Researcher: Which surface of the target does this minibinder cover? The target is TsaE, a tRNA threonylcarbamoyladenosine biosynthesis protein from an Elusimicrobiota bacterium.

The target sequence is: MPPRRFTSRSEQKTMALAKKILDICMTKNIRLILLSGNLGSGKTVFVRGLAKAMGVKRPVKSPSFVLIQEYQGAKANLVHADLYRLDKAPDLEGIGLSEYLENPKNIVAIEWAEKLPPAWPIPAKTLTLSFHPGRTNNRRVIHIKTFPLLISKV

The 67-residue starting binder is: MTDYLVEYPGFSARVRLPDRVRPLAILRRAFRRLFRRMRRALGGDVEPEDAPVLRAQFIHVIRELQA

This is the structural model for those sequences.
């Protein structure tokens, strides 16, 4: 399991974390990564780190107007979604997010995941990273959680 | 009424809900009570910022089980 908290003092440290997270995702078959935090908190740097670790050759940029960008990697595809521009009631069916999650070759990273509707279905195997400011300008504290909530009828 | 067993590492609880829950507000309130119990039992292992993801999972799975 990754550490629950990780302090990053640089973009290189954030990208190194992304490599470790990718290894965990591949080992545990985790294909959804939810990223939350304010503008400039390091979410997109983390996604660049994922892409680099996955062997993506194309430059990774925020998919602001397009909402979703797909990048071909060596063993898997990176699907990068950025919900920053979605309004209060986003049409997630219209952007095809669930279809990307159904493809087992895809690892889906969603920026601004706090904008997901409360009832939007989240797979049991999901990793969440919350990006927080540290005590100094260049520090970030990243909280890492898996949420294995299991529910059955009694 | 149906009982559901909710499991999380180091925590389990039964949640009783109507057999078919229409209002989202009922599921949100049930989750709020469940989350409070999780916080009490698990302390810092479950933080307030975890609530949106856990709530979404809870609502989704309950609706699948009731479908």
């Amino acid at each position: 399991m990754p550490p629950r908290r990780f302090t990053s003092r640089s973009e290189q440290k954030t990208m190194a974390l992304a490599k470790k997270i990718l290894d965990i995702c591949m080992t545990k078959n985790i294909r959804l990564i939810l990223l939350s935090g304010n503008l400039g908190s390091g979410k997109t740097v983390f996604v660049r780190g994922l892409a680099k670790a996955m062997g993506v050759k194309r430059p990774v940029k925020s998919p602001s107007f397009v909402l979703i960008q797909e990048y071909q990697g060596a063993k898997a595809n990176l699907v990068h979604a950025d919900l920053y521009r979605l309004d209060k009631a986003p049409d997630l069916e219209g952007i095809g997010l669930s279809e990307y999650l159904e493809n087992p070759k895809n690892i889906v990273a969603i920026e601004w995941a706090e904008k997901l509707p409360p009832a939007w279905p989240i797979p049991a195997k999901t990793l969440t990273l919350s990006f927080h400011p540290g005590r100094t300008n260049n520090r970030r504290v990243i909280h890492i959680k898996t949420f294995p909530l299991l529910i059955s009828k009694v | 009424m149906t009982d559901y067993l909710v499991e999380y590492p180091g925590f389990s609880a039964r949640v009783r809900l109507p057999d078919r829950v229409r209002p989202l507000a009922i599921l949100r309130r049930a989750f709020r009570r469940l989350f409070r119990r999780m916080r009490r039992a698990l302390g810092g292992d479950v933080e307030p910022e975890d609530a949106p993801v856990l709530r979404a999972q809870f609502i989704h799975v309950i609706r699948e089980l009731q479908a």

Modeller: Mainly the C-terminal stretch and nearby loops. The binder's first strand pairs with target residues Leu150 to Val154, while its second helix lies against the target's Ile122, Phe147, Leu149 and Ile151. All structures and binding effects here come from computational prediction, not laboratory measurement. Each mutant is built on, and compared with, the best design so far, called the reference.

Researcher: Take the binder's Tyr8 to Ala with Asp45 to Ser. Does that favour binding or disfavour it?

Modeller: Neither, the prediction suggests. Tyr8, in the first strand, rests against the target's Phe147, Pro148 and Leu149, and loop residue Asp45 forms a salt bridge with target Arg4. The mutant gives up the ring and the charge, but cannot be placed reliably, so its contacts are unknown.

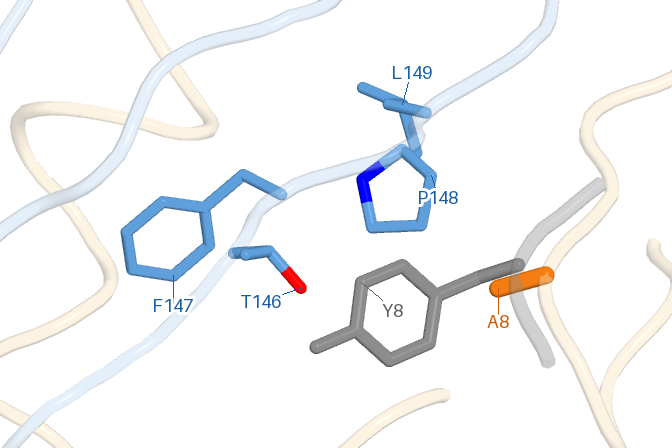
Tyr8 to Ala, laid onto the reference pose near target Phe147, Pro148 and Leu149, with the old side chain gray, the new one orange and target residues blue. The close-ups each come from a single predicted structure, whose polar contacts are dashed; only those that persist from model to model count as bonds in the text.

Researcher: How would you describe the impact of Pro9 to Met?

Modeller: Negligible, most likely. This loop proline touches target Pro148, whereas methionine only grazes target Arg4 and Phe147, and the binder's Asp45 loses its backbone hydrogen bond to Arg4. The longer side chain seems to find no pocket.

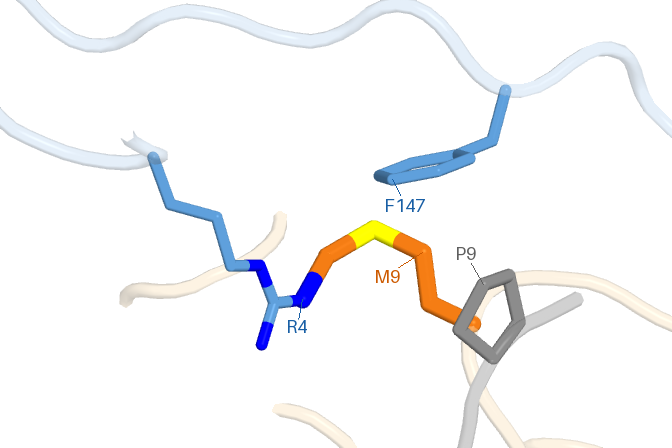
Pro9 to Met near target Arg4 and Phe147, with the old binder laid onto the new pose.

Researcher: Suppose Asp45 to Glu, Glu49 to Tyr and Asp50 to Met were present. Would this be a poorer binder?

Modeller: No, it is predicted to be about as good. Glu45 loses target Arg4. In the second helix, Tyr49 exchanges a hydrogen bond to target His143 for one to Ser130, and lies against Glu114 and Thr128. Met50 still touches target Lys145 and Phe147, but cannot keep the salt bridge to the lysine. New packing may offset the lost charge pairs.

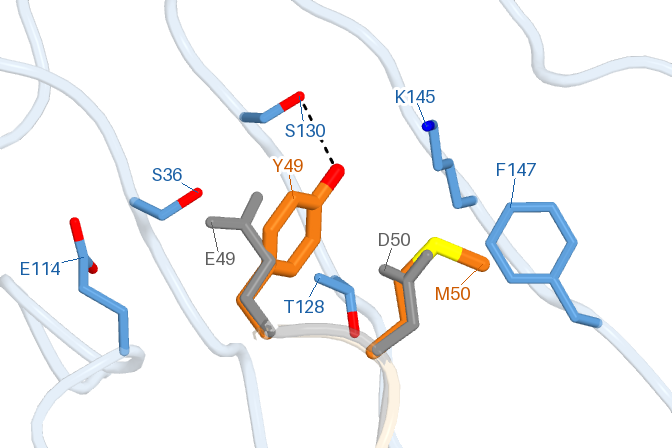
Glu49 to Tyr and Asp50 to Met near target Glu114, Thr128, Ser130, Lys145 and Phe147, with the old binder laid onto the new pose.

Researcher: Do Leu5 to Ile, Leu54 to Lys and Ile62 to Lys together favour binding?

Modeller: They are predicted to disfavour it, and no dependable pose emerges. In the reference, Leu5 pairs with target Ser152 through the backbone. On the second helix, Leu54 meets target Phe147 and Leu149, and Ile62 brushes Ile151. Charges beside these hydrophobic residues could be costly, though no substitution is isolated.

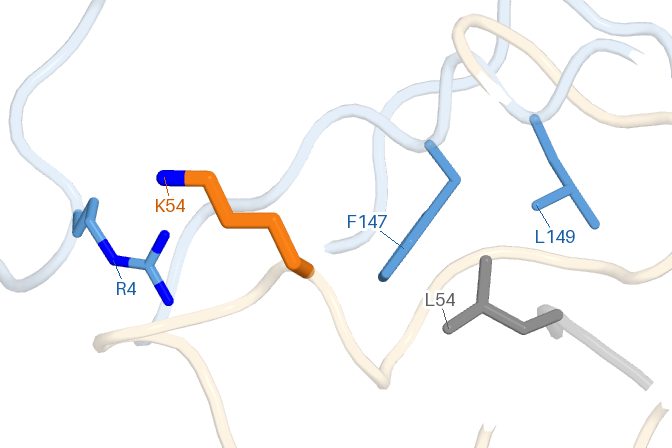
Leu54 to Lys, laid onto the reference pose near target Arg4, Phe147 and Leu149.

Researcher: What is the impact of Glu7 to Arg?

Modeller: Probably negligible. This strand residue hydrogen-bonds to target Leu150 backbone to backbone, and arginine does the same, which may be why the charge reversal is tolerated.

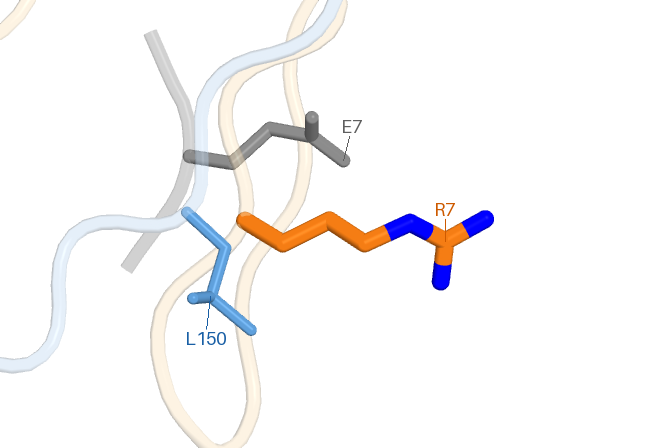
Glu7 to Arg beside target Leu150.

Researcher: With Gly44 to Ala, would the binder be poorer?

Modeller: No, about as good as before in the model. The loop glycine's backbone hydrogen bond to target Arg4 fades to a glancing contact, so that bond appears to contribute little.

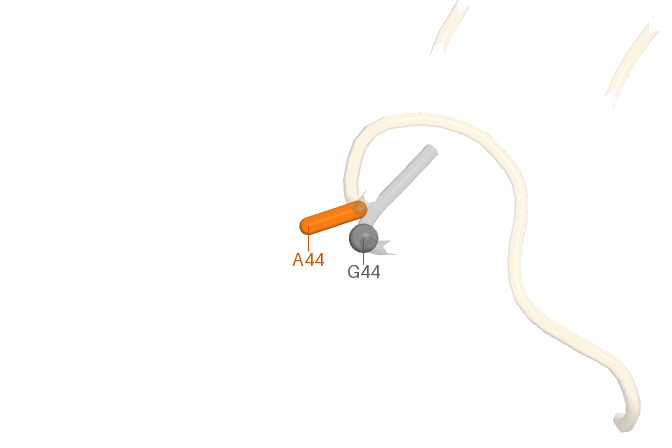
Gly44 to Ala, with no target residue close enough to be drawn.

Researcher: Does Leu5 to Ala favour binding or disfavour it?

Modeller: Neither, by prediction. Leucine pairs with target Ser152 through backbone atoms that alanine also has, but the mutant's placement is too uncertain to say that the pairing survives.

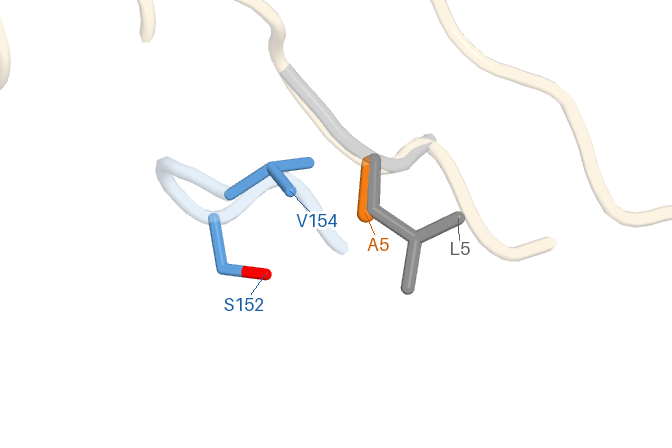
Leu5 to Ala, laid onto the reference pose near target Ser152 and Val154.

Researcher: How would you describe the impact of Gly44 to Asp, His60 to Arg and Val61 to Gln?

Modeller: Most likely negligible. Asp44 loses target Arg4 and finds no steady partner. In the second helix, Arg60 leans on target Pro121 as histidine does. Gln61 keeps valine's contact with target Ile151 and adds hydrogen bonds to the backbone of Leu149 and Ile151, while the binder's Ile62 also settles against Ile151. These extra contacts bring no net gain here.

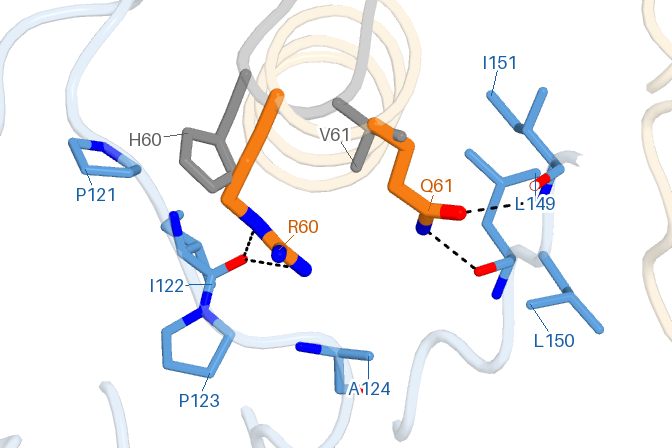
Val61 to Gln and His60 to Arg near target Pro121, Leu149 and Ile151.

Researcher: Suppose only Asp45 to Glu were present. Would binding be poorer?

Modeller: No, it is expected to be much the same. Glutamate keeps the charge that pairs with target Arg4, on a longer arm, but without a trustworthy pose I cannot say whether the salt bridge persists.

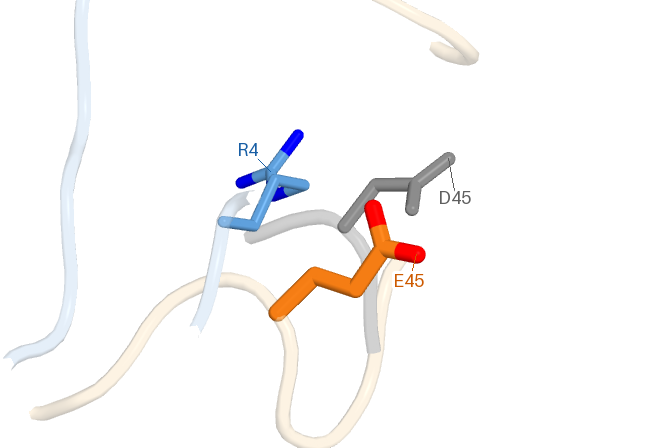
Asp45 to Glu beside target Arg4.

Researcher: Does Asp45 to Pro with Gln57 to Trp help or hinder binding?

Modeller: Neither, it seems from the prediction. Pro45 keeps the backbone hydrogen bond to target Arg4 but has no charge for the salt bridge. Gln57, in the second helix, touches target Ile122 and hydrogen-bonds to the backbone of Pro123 and Phe147. Tryptophan instead lies against target Ala124 and Leu149 and bonds to the latter's backbone, apparently an even trade overall.

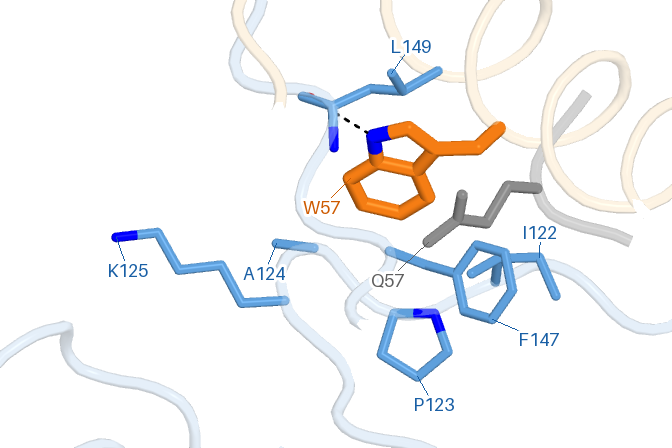
Gln57 to Trp near target Ile122, Pro123, Ala124, Phe147 and Leu149.

Researcher: And the impact of His60 to Arg alone?

Modeller: Negligible, most likely. Histidine's contact with target Pro121 gives way to a faint one with Ala124, suggesting that this design depends little on it.

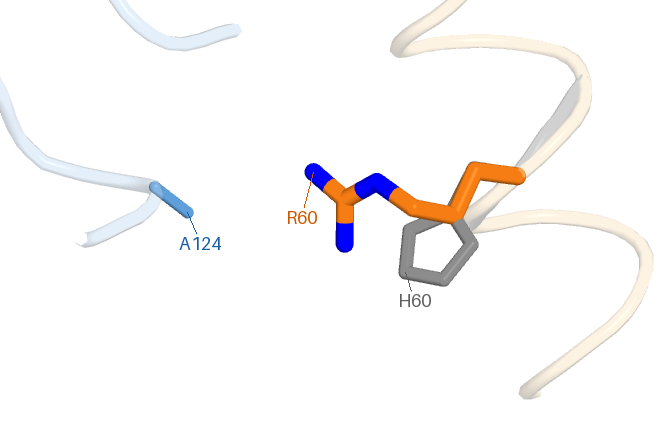
His60 to Arg near target Ala124, with the old binder laid onto the new pose.

Researcher: Suppose Asp50 to Asn, Val53 to Ile and Val61 to Gln were present. Would this become a poorer binder?

Modeller: No, a far better one by prediction, and it becomes the reference. All three sit in the second helix. Asn50 gives up the salt bridge to target Lys145 and touches Thr146. Val53 contacts target Ile122 and Phe147, whereas the larger isoleucine keeps Ile122 and reaches Leu34 and Thr128 in the target's sheet. Gln61 again bonds to the backbone of target Leu149 and Ile151. The binder's Tyr8 and Gln57 also gain hydrogen bonds to the backbone of target Phe147 and Thr126, respectively.

Fuller hydrophobic packing is a plausible reason, but the credit cannot be divided, and Gln61 made the same bonds in an earlier mutant that gained nothing.

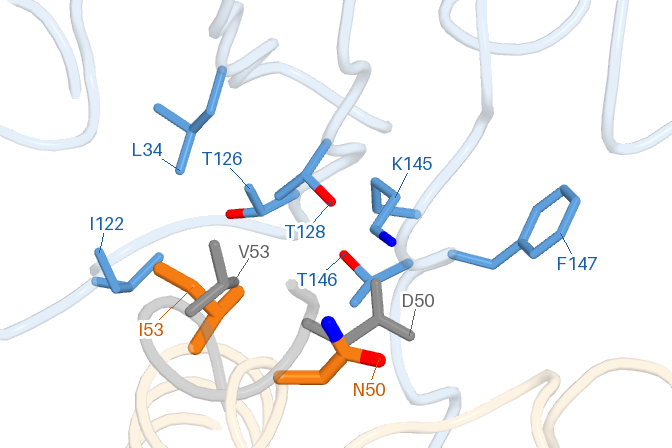
Val53 to Ile and Asp50 to Asn near target Leu34, Ile122, Thr128, Lys145, Thr146 and Phe147.

Researcher: Do Asp3 to Glu, Glu7 to Lys and Tyr8 to Leu favour binding or disfavour it?

Modeller: They strongly disfavour it in the prediction. Along the first strand, Glu3 and Lys7 keep their backbone pairing with target Val154 and Leu150. Leu8 still touches target Phe147, Pro148 and Leu149, but lacks tyrosine's hydrogen bond to the Phe147 backbone. With so much preserved, the contacts do not clearly explain a drop this large.

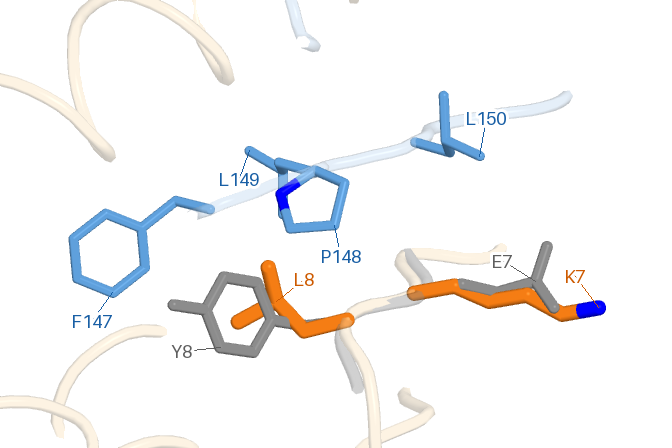
Tyr8 to Leu and Glu7 to Lys near target Phe147, Pro148, Leu149 and Leu150, with the old binder laid onto the new pose.

Researcher: How would you describe the impact of Tyr8 to Met?

Modeller: Positive, most likely, and this mutant is the new reference. Methionine retains only target Leu149 of tyrosine's partners. Elsewhere, the binder's Pro9 shifts onto target Pro148, Leu24 meets Pro118, and the Gly44 backbone bonds to Lys145. A flexible side chain may let the binder settle differently. Methionine also lacks tyrosine's hydrogen bond, so that loss alone is unlikely to explain the previous mutant.

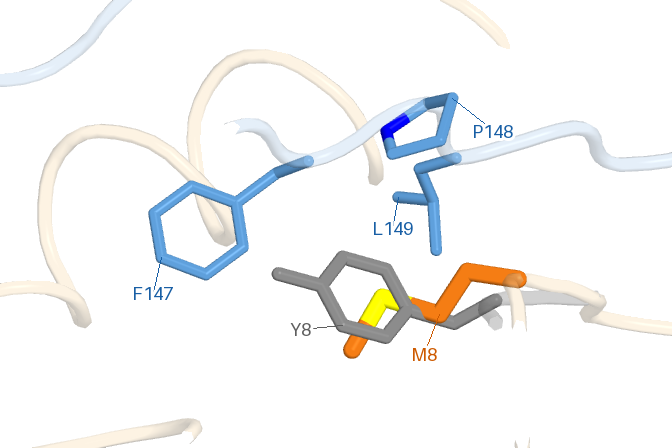
Tyr8 to Met near target Phe147, Pro148 and Leu149, with the old binder laid onto the new pose.

Researcher: Would Leu5 to Phe make this a poorer binder?

Modeller: Yes, a poorer one, as modelled. Both residues pair with the backbone of target Ser152, so the contacts offer no explanation.

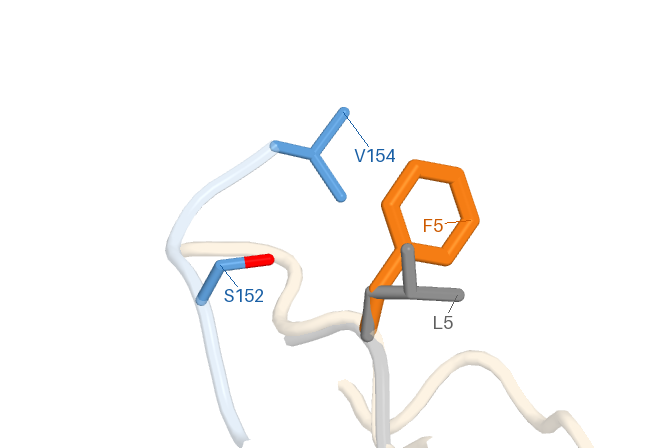
Leu5 to Phe near target Ser152 and Val154.

Researcher: Does Ala56 to Gln favour binding or disfavour it?

Modeller: It is predicted to disfavour it heavily. Ala56, in the second helix, now sits against target Pro118. Glutamine keeps that contact, touches Ile122 and bonds to the backbone of Leu116 and Pro117. However, the binder's Pro52 loses target Glu114, Ile53 loses Ala113, and His60 loses its bond to the Ala119 backbone. I infer that the longer side chain props the helix away from its seat.

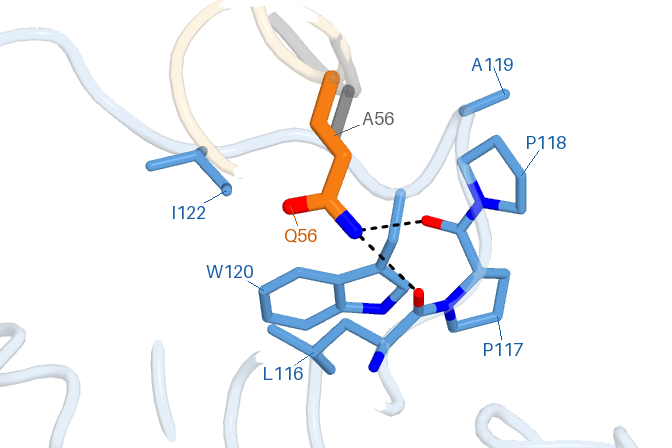
Ala56 to Gln near target Leu116, Pro117, Pro118, Ala119 and Ile122.

Researcher: What impact do Val6 to Leu, Asp45 to Trp and Ile53 to Val have?

Modeller: Most likely a strongly negative one, and the mutant has no credible pose. In the reference, strand residue Val6 contacts target Leu149 and Ile151, Asp45 pairs with Arg4, and Ile53 nestles among Leu34, Ala113 and Ile122. Shortening Ile53 could leave a gap, but either other substitution could be responsible.

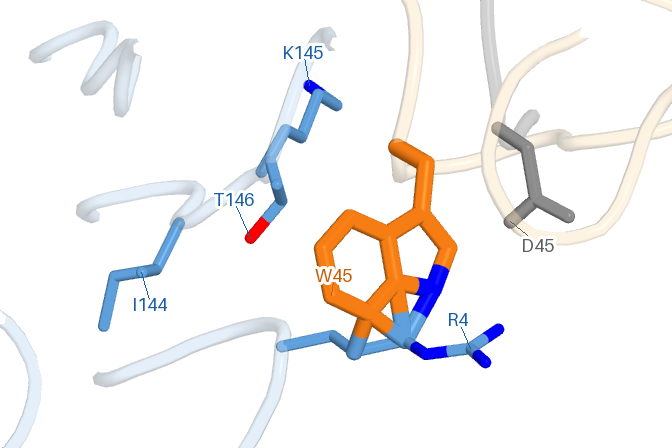
Asp45 to Trp near target Arg4, Ile144, Lys145 and Thr146.

Researcher: Suppose Glu49 to Val and Leu54 to Ile were present. Would the binder be poorer?

Modeller: No, it is predicted to be better, and both substitutions enter the reference. Glu49, by now hydrogen-bonded to target His132, becomes a valine that only skims Ser36, Ser130 and His132. Ile54 touches target Phe147, as leucine does. Removing a partly buried charge or refining the fit might help, but the contacts show no clear cause.

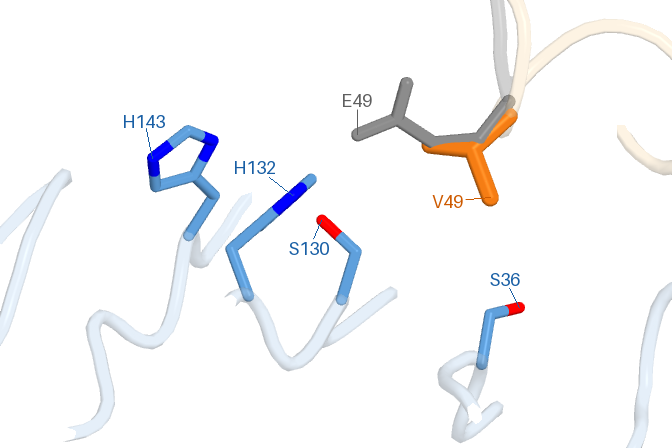
Glu49 to Val near target Ser36, Ser130, His132 and His143.

Researcher: Does Glu7 to Asp with Ile54 to Phe favour binding or disfavour it?

Modeller: It disfavours it greatly in the prediction, leaving the pose unresolved. In the reference, Glu7 pairs with target Leu150 and Ile54 meets Phe147. Aspartate suits strands poorly, and phenylalanine may crowd the target's ring; either could account for it.

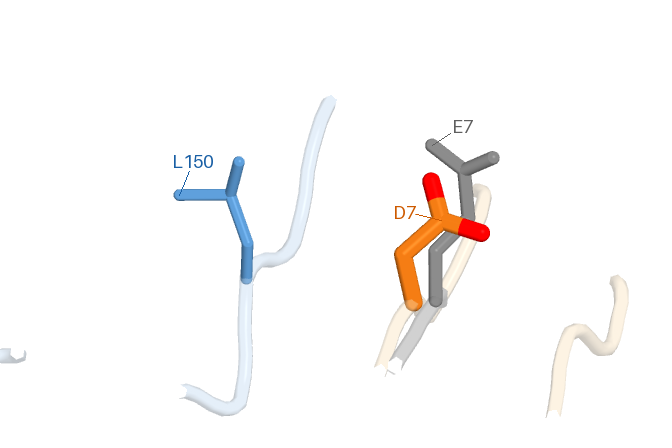
Glu7 to Asp beside target Leu150.

Researcher: Which design is best overall?

Modeller: The one carrying Tyr8 to Met, Glu49 to Val, Asp50 to Asn, Val53 to Ile, Leu54 to Ile and Val61 to Gln. Its interface is confidently modelled, and it is predicted to bind far better than the starting design.

Its sequence is: MTDYLVEMPGFSARVRLPDRVRPLAILRRAFRRLFRRMRRALGGDVEPVNAPIIRAQFIHQIRELQA

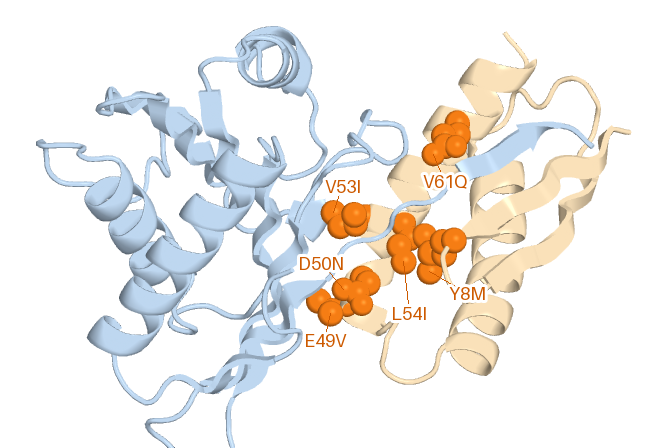
The final complex, with the target pale blue, the binder pale orange and side chains that differ from the start as orange spheres.

Researcher: What does this target want from a binder?

Modeller: The predictions favour a strand paired with the target's C-terminus through binder residues 3, 5 and 7, beside a closely seated helix. Hydrophobic side chains cover target Leu149 and Ile151: the binder's Tyr4, Val6, Met8, Phe58, Ile62 and Leu65. Ile53 reaches target Leu34, Ala113 and Ile122, and Ile54 meets Phe147. Gln57 and Gln61 offer amides to the target's backbone. At the edge, the best design has uncharged Val49 and Asn50, while Asp45 and Glu47 pair with target Arg4 and Lys145.

The predictions also favour keeping position 56 small and avoiding phenylalanine at 5. Lysine at 54 or 62, phenylalanine at 54 and aspartate at 7 are suspect, though seen only in combinations. Extra hydrogen bonds seem a poor bargain when they cost the helix its close fit.